Q: What chemical problem does this site pose for a binder?

A: The target is a stress-response A/B barrel domain-containing protein from Dikarya. The site spans a helical stretch and a neighbouring strand, mixing charged, polar and greasy groups. A binder has to cover the nonpolar parts without leaving buried polar groups unpaired. All structures and outcomes here are computed predictions, and real binding may differ.

Q: The target sequence is: MTVVHTVLLRFKEDAGADQVKMAIADLLDLKVKCVRADTKQPYMQVTSGGKDNSVEGLRVQQGFQYAFVMEFESTADRDYYAKSDPAHQAYVKTYMPIFEKVIVFDYSKMEF

The starting nanobody is: QVQLQESGGGSVQPGGSLTLSCAASGYTSGAGPSGWFRQAPGKENEGVAAISGDGSGTTYADSVKGRFTISRDNAKDTVYLRMNSLKPEDTAIYYCASLLQPRGTNEWTLYWGQGTQVTVSS

The predicted pose of the binder on its target:
Amino acid sequence: MTVVHTVLLRFKEDAGADQVKMAIADLLDLKVKCVRADTKQPYMQVTSGGKDNSVEGLRVQQGFQYAFVMEFESTADRDYYAKSDPAHQAYVKTYMPIFEKVIVFDYSKMEF
Amino acid sequence: QVQLQESGGGSVQPGGSLTLSCAASGYTSGAGPSGWFRQAPGKENEGVAAISGDGSGTTYADSVKGRFTISRDNAKDTVYLRMNSLKPEDTAIYYCASLLQPRGTNEWTLYWGQGTQVTVSS
Repeated sequence: MTVVHTVLLRFKEDAGADQVKMAIADLLDLKVKCVRADTKQPYMQVTSGGKDNSVEGLRVQQGFQYAFVMEFESTADRDYYAKSDPAHQAYVKTYMPIFEKVIVFDYSKMEF
Repeated sequence: QVQLQESGGGSVQPGGSLTLSCAASGYTSGAGPSGWFRQAPGKENEGVAAISGDGSGTTYADSVKGRFTISRDNAKDTVYLRMNSLKPEDTAIYYCASLLQPRGTNEWTLYWGQGTQVTVSS
């Protein structure tokens, strides 16, 4: 069952532009760094993302700037990414200090 | 309201040990990744250690590997940092951060503690 893992991200106001650029690039690079422990094969896709350009104004007032969309073939792979994957945890350790807010929203495609 | 409270900071001599605690309150859903971060005078904030929500995965900064251990007790909503073999360069304000779901929400939100001072000097 495919799981879609959506992340909305707001960086701290005083975060340096170069730090933000690196944080985005390294987040996207997790598609190659995140591997299953037993097979050492990539298991996560980054299928979409970008900077907010919405016009309704409903989300801009909360200050979230970027969305990232990842896909997993199973809930087990999503759980490993979220809970155990050492590359993901190293990313969090490195970049969490420049984050202001993060929203994580997971769903199965077309399940309402 | 979700709150994180650090405790356990203080002054020690080089080679000493401290254990920091970070207690969370005000959330009703699963805990996500948590970490310890530090800011020394004149330096940027640095990630020290991180732990997954269920406690099964950990990672450390190279400068603290083998000396520091992060752990958690989810029954007590608390994350710990045991610091052994402390060095003067470990002197910093230590902050905890956790990704948590507040009561009444399905969103994971990042929360920070207010910090606790660790001083290592002879």

Numbering runs sequentially along each chain, with no antibody scheme. Would a candidate carrying p.Thr59Tyr/p.Leu110Phe be preferred over this nanobody?

A: No, the starting design is predicted to bind better. Its Thr59, in CDR2, rests against target Gln89 and Lys93, and its Leu110, in CDR3, against target Met96. With both made aromatic, no reliable binding arrangement emerges. The rings may be too bulky, but neither can be blamed alone.

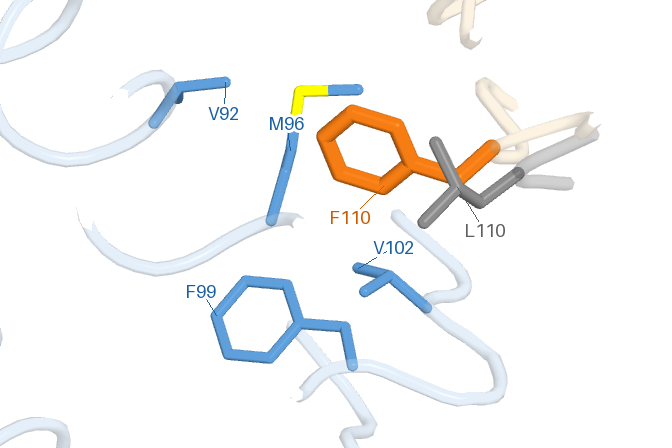
The p.Leu110Phe site near target Val92, Met96, Phe99 and Val102, with the old side chain gray, the new one orange and target residues blue. Each close-up shows one of several predicted models, with close polar atoms joined by dashes; the text follows the consensus of the predictions, so the two can differ.

Q: Does p.Pro33Tyr, in CDR1, impair binding?

A: No, it greatly improves predicted binding and is carried forward. Proline only grazes target Ala82. Tyrosine hydrogen-bonds to that residue's backbone and to target His88, and lies against His88, Gln89 and Val92. Its ring and polar tip plausibly suit this mixed surface.

The nanobody also shifts, giving up some contacts and making others. Binder Leu99 meets target Met96, binder Glu107 forms a salt bridge with target Lys101, and the backbone of binder Trp108 pairs with that of target Val102.

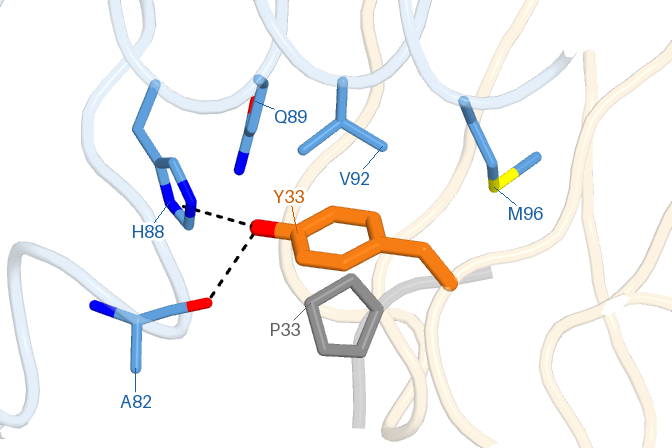
The p.Pro33Tyr site with target Ala82, His88, Gln89 and Val92.

Q: How does p.Thr58Ile, in CDR2, change binding?

A: It erodes predicted binding and is dropped. Both residues hydrogen-bond to target Gln89 through the backbone, so the contacts do not explain the loss.

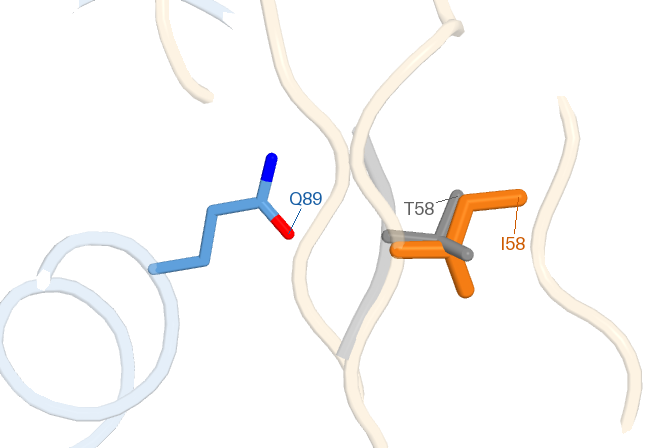
The p.Thr58Ile site with target Gln89.

Q: Would p.Gly57Arg be preferred over the best design so far?

A: No, the glycine version is expected to bind far better. This CDR2 glycine lightly brushes target Lys83 and Gln89, whereas the arginine candidate cannot be placed with confidence. A long, positive side chain may crowd the loop or be repelled by that lysine.

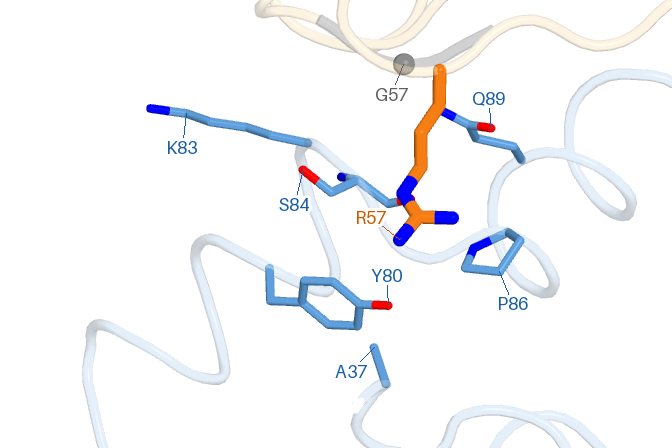
The p.Gly57Arg site with target Lys83, Ser84, Pro86 and Gln89.

Q: Does p.Thr59Ile weaken binding?

A: No, modelled binding improves, and the mutation is kept. Isoleucine retains threonine's contacts with target Gln89 and Lys93 and also reaches Ala90. It is branched like threonine but larger and nonpolar, so it probably covers this face of the helix more fully.

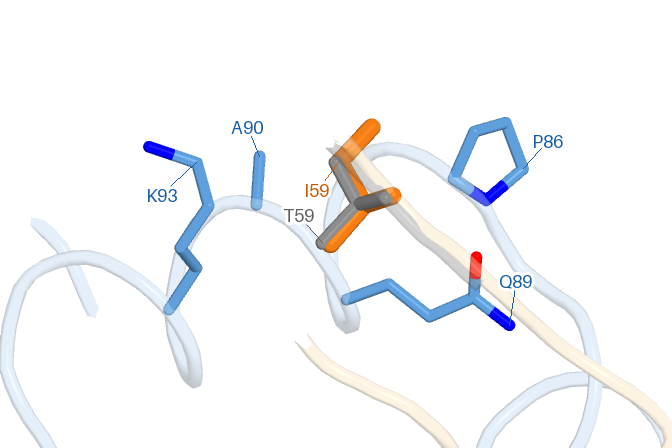
The p.Thr59Ile site with target Pro86, Gln89, Ala90 and Lys93.

Q: What does p.Ala97Ser/p.Asn106Ser, in CDR3, do to binding?

A: It sharply erodes predicted binding. Binder residue 97 skims target Met96 either way, while residue 106 trades a faint contact with target Ile103 for faint ones with Val104 and Phe105. The nanobody shifts and, despite new contacts elsewhere, loses the hydrogen bond from its Tyr33 to target Ala82 and the salt bridge from its Asp54 to target Lys83. Those losses may explain the decline, though the mutations cannot be separated.

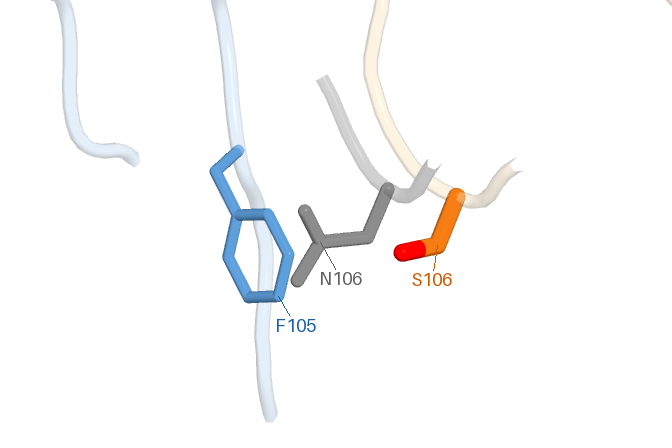
The p.Asn106Ser site near target Phe105, with the old binder laid onto the new pose.

Q: Would p.Ser56Thr/p.Thr109Lys be preferred for engaging the target?

A: No, the best design so far is predicted to bind much better. Its Ser56, in CDR2, grazes target Lys83 and Ser84, and its Thr109, in CDR3, leans on target Lys101. The candidate has no dependable placement. Setting lysine beside lysine could cause repulsion, but the other mutation may contribute.

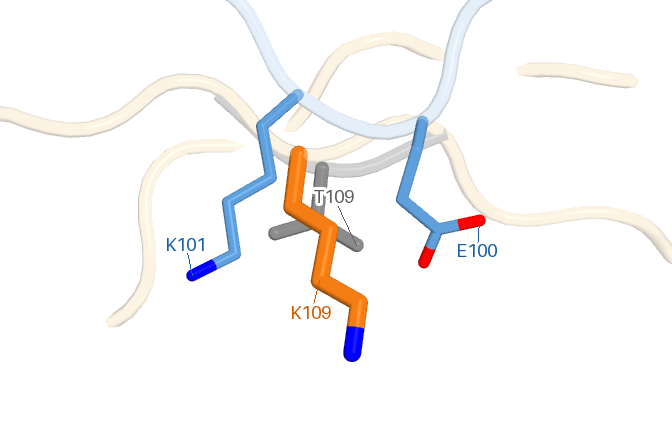
The p.Thr109Lys site with target Glu100 and Lys101.

Q: Does p.Trp108Tyr, in CDR3, impair binding?

A: No, it improves computed binding and is carried forward. The backbone hydrogen bond to target Val102 survives, although tryptophan's packing against that residue goes. Binder Tyr33 also loses packing against target His88, as does binder Ser52 against target Lys83. The larger ring seems unnecessary, but these contacts do not account for the gain.

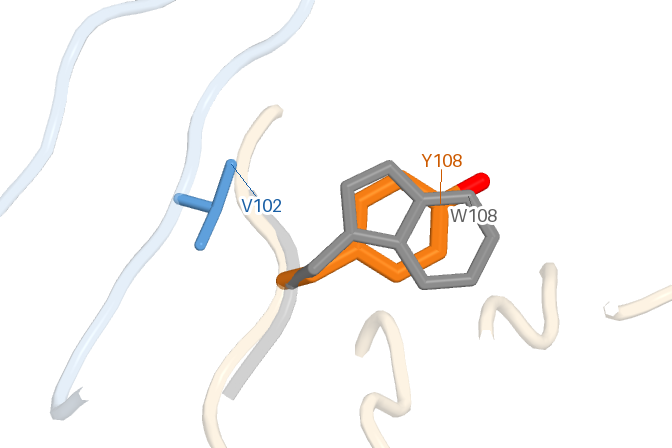
The p.Trp108Tyr site with target Val102.

Q: How does p.Ser34Ala/p.Thr58Ala affect binding?

A: It boosts predicted binding, and both alanines stay. Before and after, binder residue 34 in CDR1 only brushes target Met96, and binder residue 58 only brushes target Gln89. Binder Tyr33 regains its packing against target His88, so trimming these polar side chains may help the loops settle. Neither mutation can take sole credit.

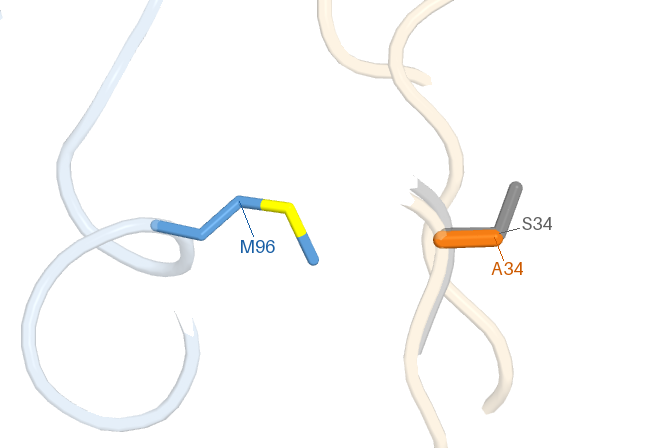
The p.Ser34Ala site with target Met96.

Q: Would p.Thr28Ile/p.Tyr33Pro/p.Tyr108Trp be favored over that design?

A: No, the best design so far is expected to bind far better. Binder Thr28, in CDR1, has no lasting target contact, and the other mutations reverse earlier gains. No convincing complex emerges. Losing Tyr33's hold on target Ala82, His88, Gln89 and Val92 is a likely contributor.

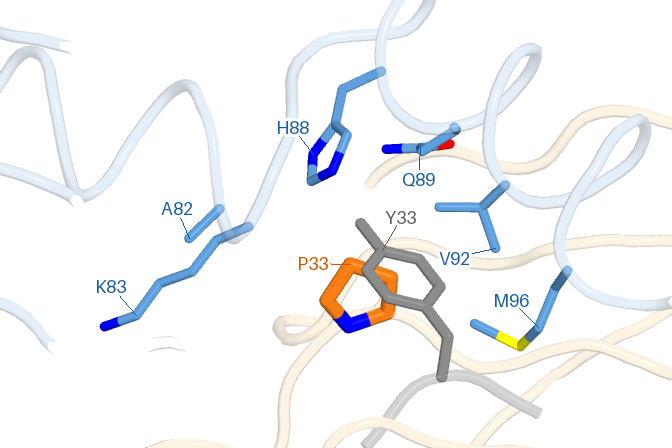
The p.Tyr33Pro site with target Ala82, His88, Gln89 and Val92.

Q: Does p.Tyr33Phe/p.Thr109Tyr impair binding?

A: Yes, predicted binding is severely impaired, and the candidate's placement is uncertain. Phenylalanine keeps the ring of binder Tyr33 but lacks a hydroxyl to bond with the backbone of target Ala82. That may matter, but binder Thr109, which here just skims target Glu100 and Lys101, also becomes much bulkier.

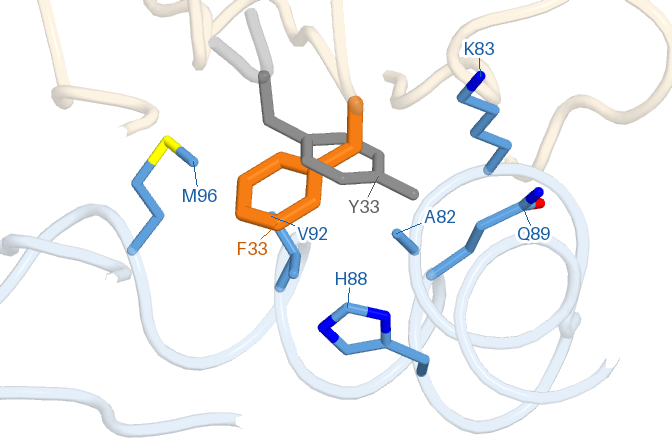
The p.Tyr33Phe site with target Ala82, His88, Gln89 and Val92.

Q: What does p.Ser52Asn/p.Asp54Glu/p.Gly57Ser, all in CDR2, do to binding?

A: It boosts modelled binding, and all three are kept. Where binder Ser52 rests against target Lys83, asparagine hydrogen-bonds to that lysine's backbone. Binder Glu54 preserves aspartate's packing and salt bridge with the same lysine, and Ser57 turns a glancing contact into a hydrogen bond with target Gln89. Binder Tyr33 also gains a bond to Gln89 while losing its packing against target His88. Better polar pairing plausibly explains the gain, which belongs to the set.

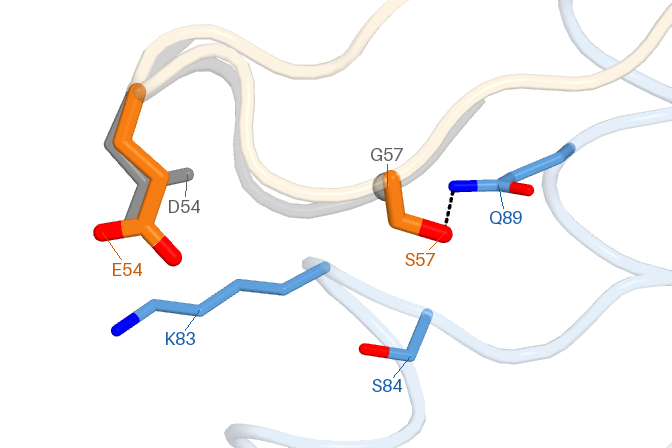
The p.Gly57Ser and p.Asp54Glu sites with target Lys83, Ser84 and Gln89.

Q: Would p.Ala58Gly be preferred over the best design so far?

A: No, the two are predicted to bind about equally, so alanine stays. Either residue makes only marginal contact with target Gln89, suggesting that the methyl group adds little.

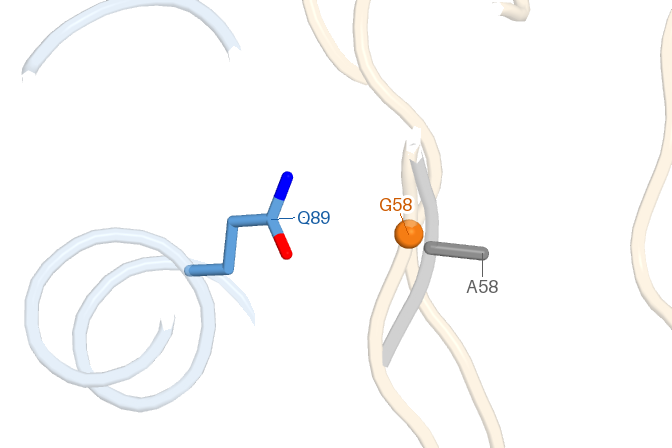
The p.Ala58Gly site with target Gln89.

Q: Does p.Tyr33Ile/p.Glu54Arg/p.Ser57Ile weaken binding?

A: Yes, predicted binding is far weaker. The hydrogen bonds these residues make to target Ala82 and Gln89 vanish, as does the salt bridge to Lys83, and the nanobody sits differently. Its Ile33 meets target Met22 and Thr94, its Arg54 pairs with target Asp29, and its Ile57 lies against target Lys21, Met22 and Ala25. Reversing a charge and removing hydroxyls probably spoils the match to the original site.

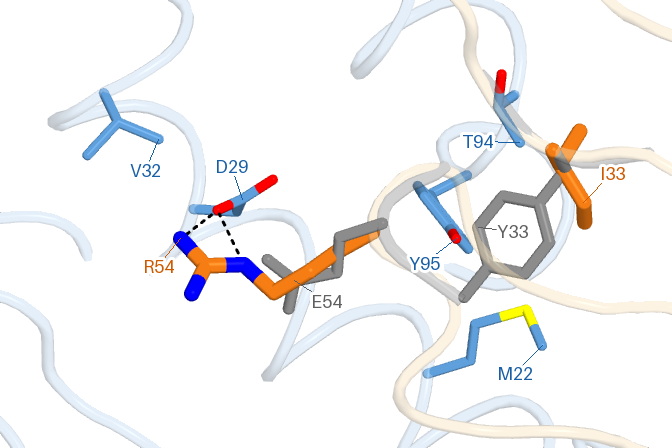
The p.Tyr33Ile and p.Glu54Arg sites near target Met22, Asp29 and Thr94, with the old binder laid onto the new pose.

Q: How does p.Tyr33Pro/p.Ile59Thr change binding?

A: It greatly erodes expected binding. Binder Pro33 still touches target Val92 but lacks tyrosine's hydrogen bonds to Ala82 and Gln89. Binder Thr59 keeps target Gln89 and Lys93 but loses isoleucine's reach to Pro86 and Ala90. This agrees with the separate gains from the opposite mutations.

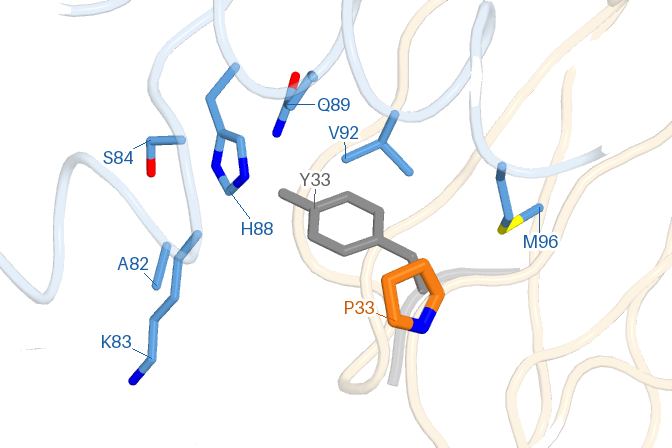
The p.Tyr33Pro site with target Ala82, Gln89 and Val92.

Q: Would p.Leu99Trp, in CDR3, be preferred for engaging the target?

A: No, the leucine version is predicted to bind far better. Leucine sits against target Met96, whereas tryptophan contacts target Phe99, Glu100, Lys101 and Val102, and binder Leu110 loses touch with target Pro97. The large ring may disturb the fit around Met96 and Pro97, so touching more residues need not help.

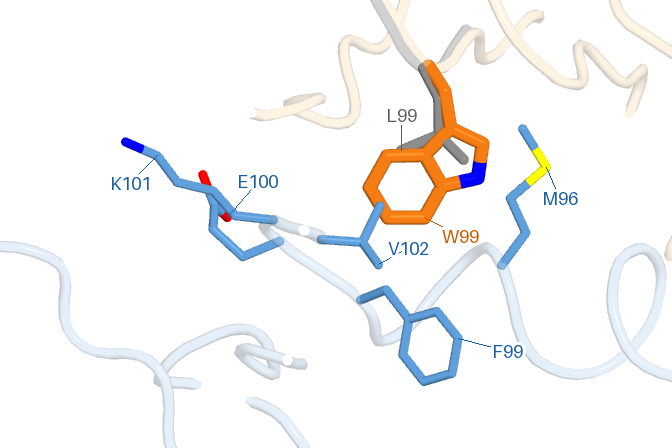
The p.Leu99Trp site with target Met96, Phe99, Glu100, Lys101 and Val102.

Q: Does p.Tyr33Leu impair binding?

A: Yes, computed binding falls steeply, with no trustworthy arrangement for the complex. Leucine is hydrophobic, but it can reproduce neither tyrosine's hydrogen bonds to target Ala82 and Gln89 nor its flat ring against Gln89 and Val92. Nonpolar bulk alone appears insufficient.

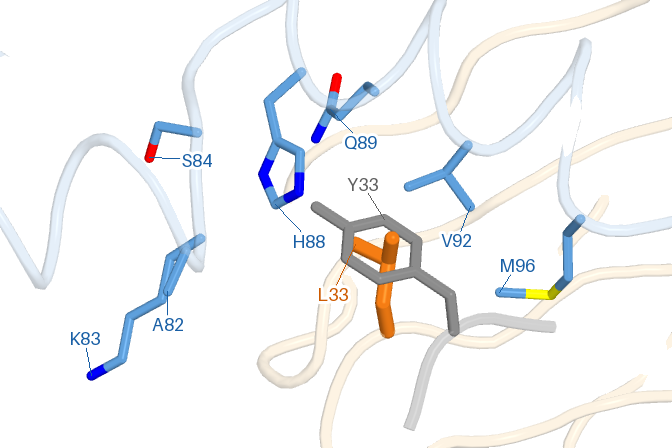
The p.Tyr33Leu site with target Ala82, His88, Gln89 and Val92.

Q: What does p.Tyr33Ser/p.Gly35Glu do to binding?

A: It strongly erodes predicted binding and leaves the nanobody's position unresolved. Serine has a hydroxyl but is probably too short to reach target Ala82. Binder Gly35, in CDR1, grazes target Met96, so glutamate could also put a charge beside a greasy surface. Either or both may be responsible.

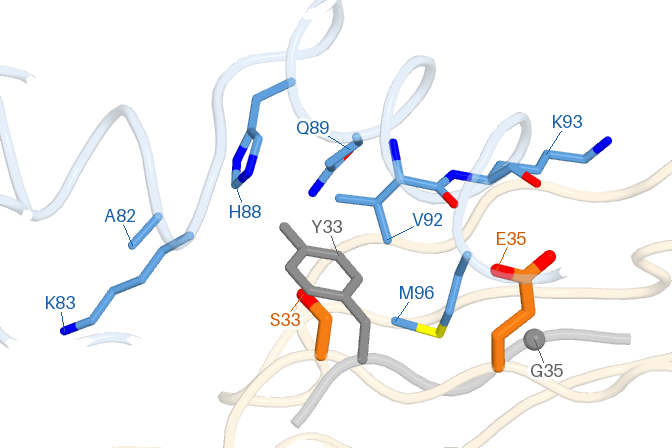
The p.Tyr33Ser/p.Gly35Glu sites with target Ala82, Gln89, Val92, Lys93 and Met96.

Q: Which design comes out best overall?

A: The one carrying p.Pro33Tyr/p.Ser34Ala/p.Ser52Asn/p.Asp54Glu/p.Gly57Ser/p.Thr58Ala/p.Thr59Ile/p.Trp108Tyr. It is predicted to bind far better than the start, with a confidently modelled interface.

Its sequence is: QVQLQESGGGSVQPGGSLTLSCAASGYTSGAGYAGWFRQAPGKENEGVAAINGEGSSAIYADSVKGRFTISRDNAKDTVYLRMNSLKPEDTAIYYCASLLQPRGTNEYTLYWGQGTQVTVSS

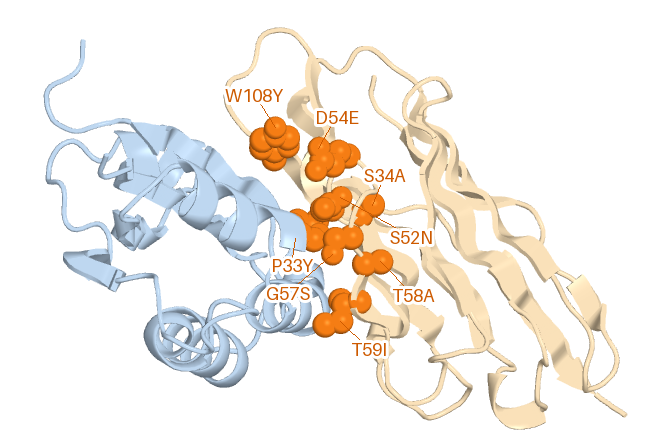
The whole final complex, with the target pale blue, the binder pale orange and side chains that differ from the start as orange spheres.

Q: What does this target want from a binder?

A: The predictions most clearly favor tyrosine at binder position 33, hydrogen-bonding to target Ala82 and Gln89 and covering Val92. They also favor isoleucine at 59 along the helix and, as a group, binder Asn52, Glu54 and Ser57 as polar partners for target Lys83 and Gln89. Small residues suit binder positions 34 and 58.

The target's greasy Met96 and Pro97 patch is covered by binder Leu99 and Leu110 with framework Phe37 and Trp112. Nearby, binder Glu107 pairs with target Lys101, while the backbones of binder Tyr108 and Leu110 bond to those of target Val102 and Glu100.

The predictions disfavor replacing binder Tyr33, or introducing arginine at 57, isoleucine at 58 or tryptophan at 99. Positive charges facing the target's lysines also look risky, although the evidence at binder positions 54 and 109 comes only from combined mutations.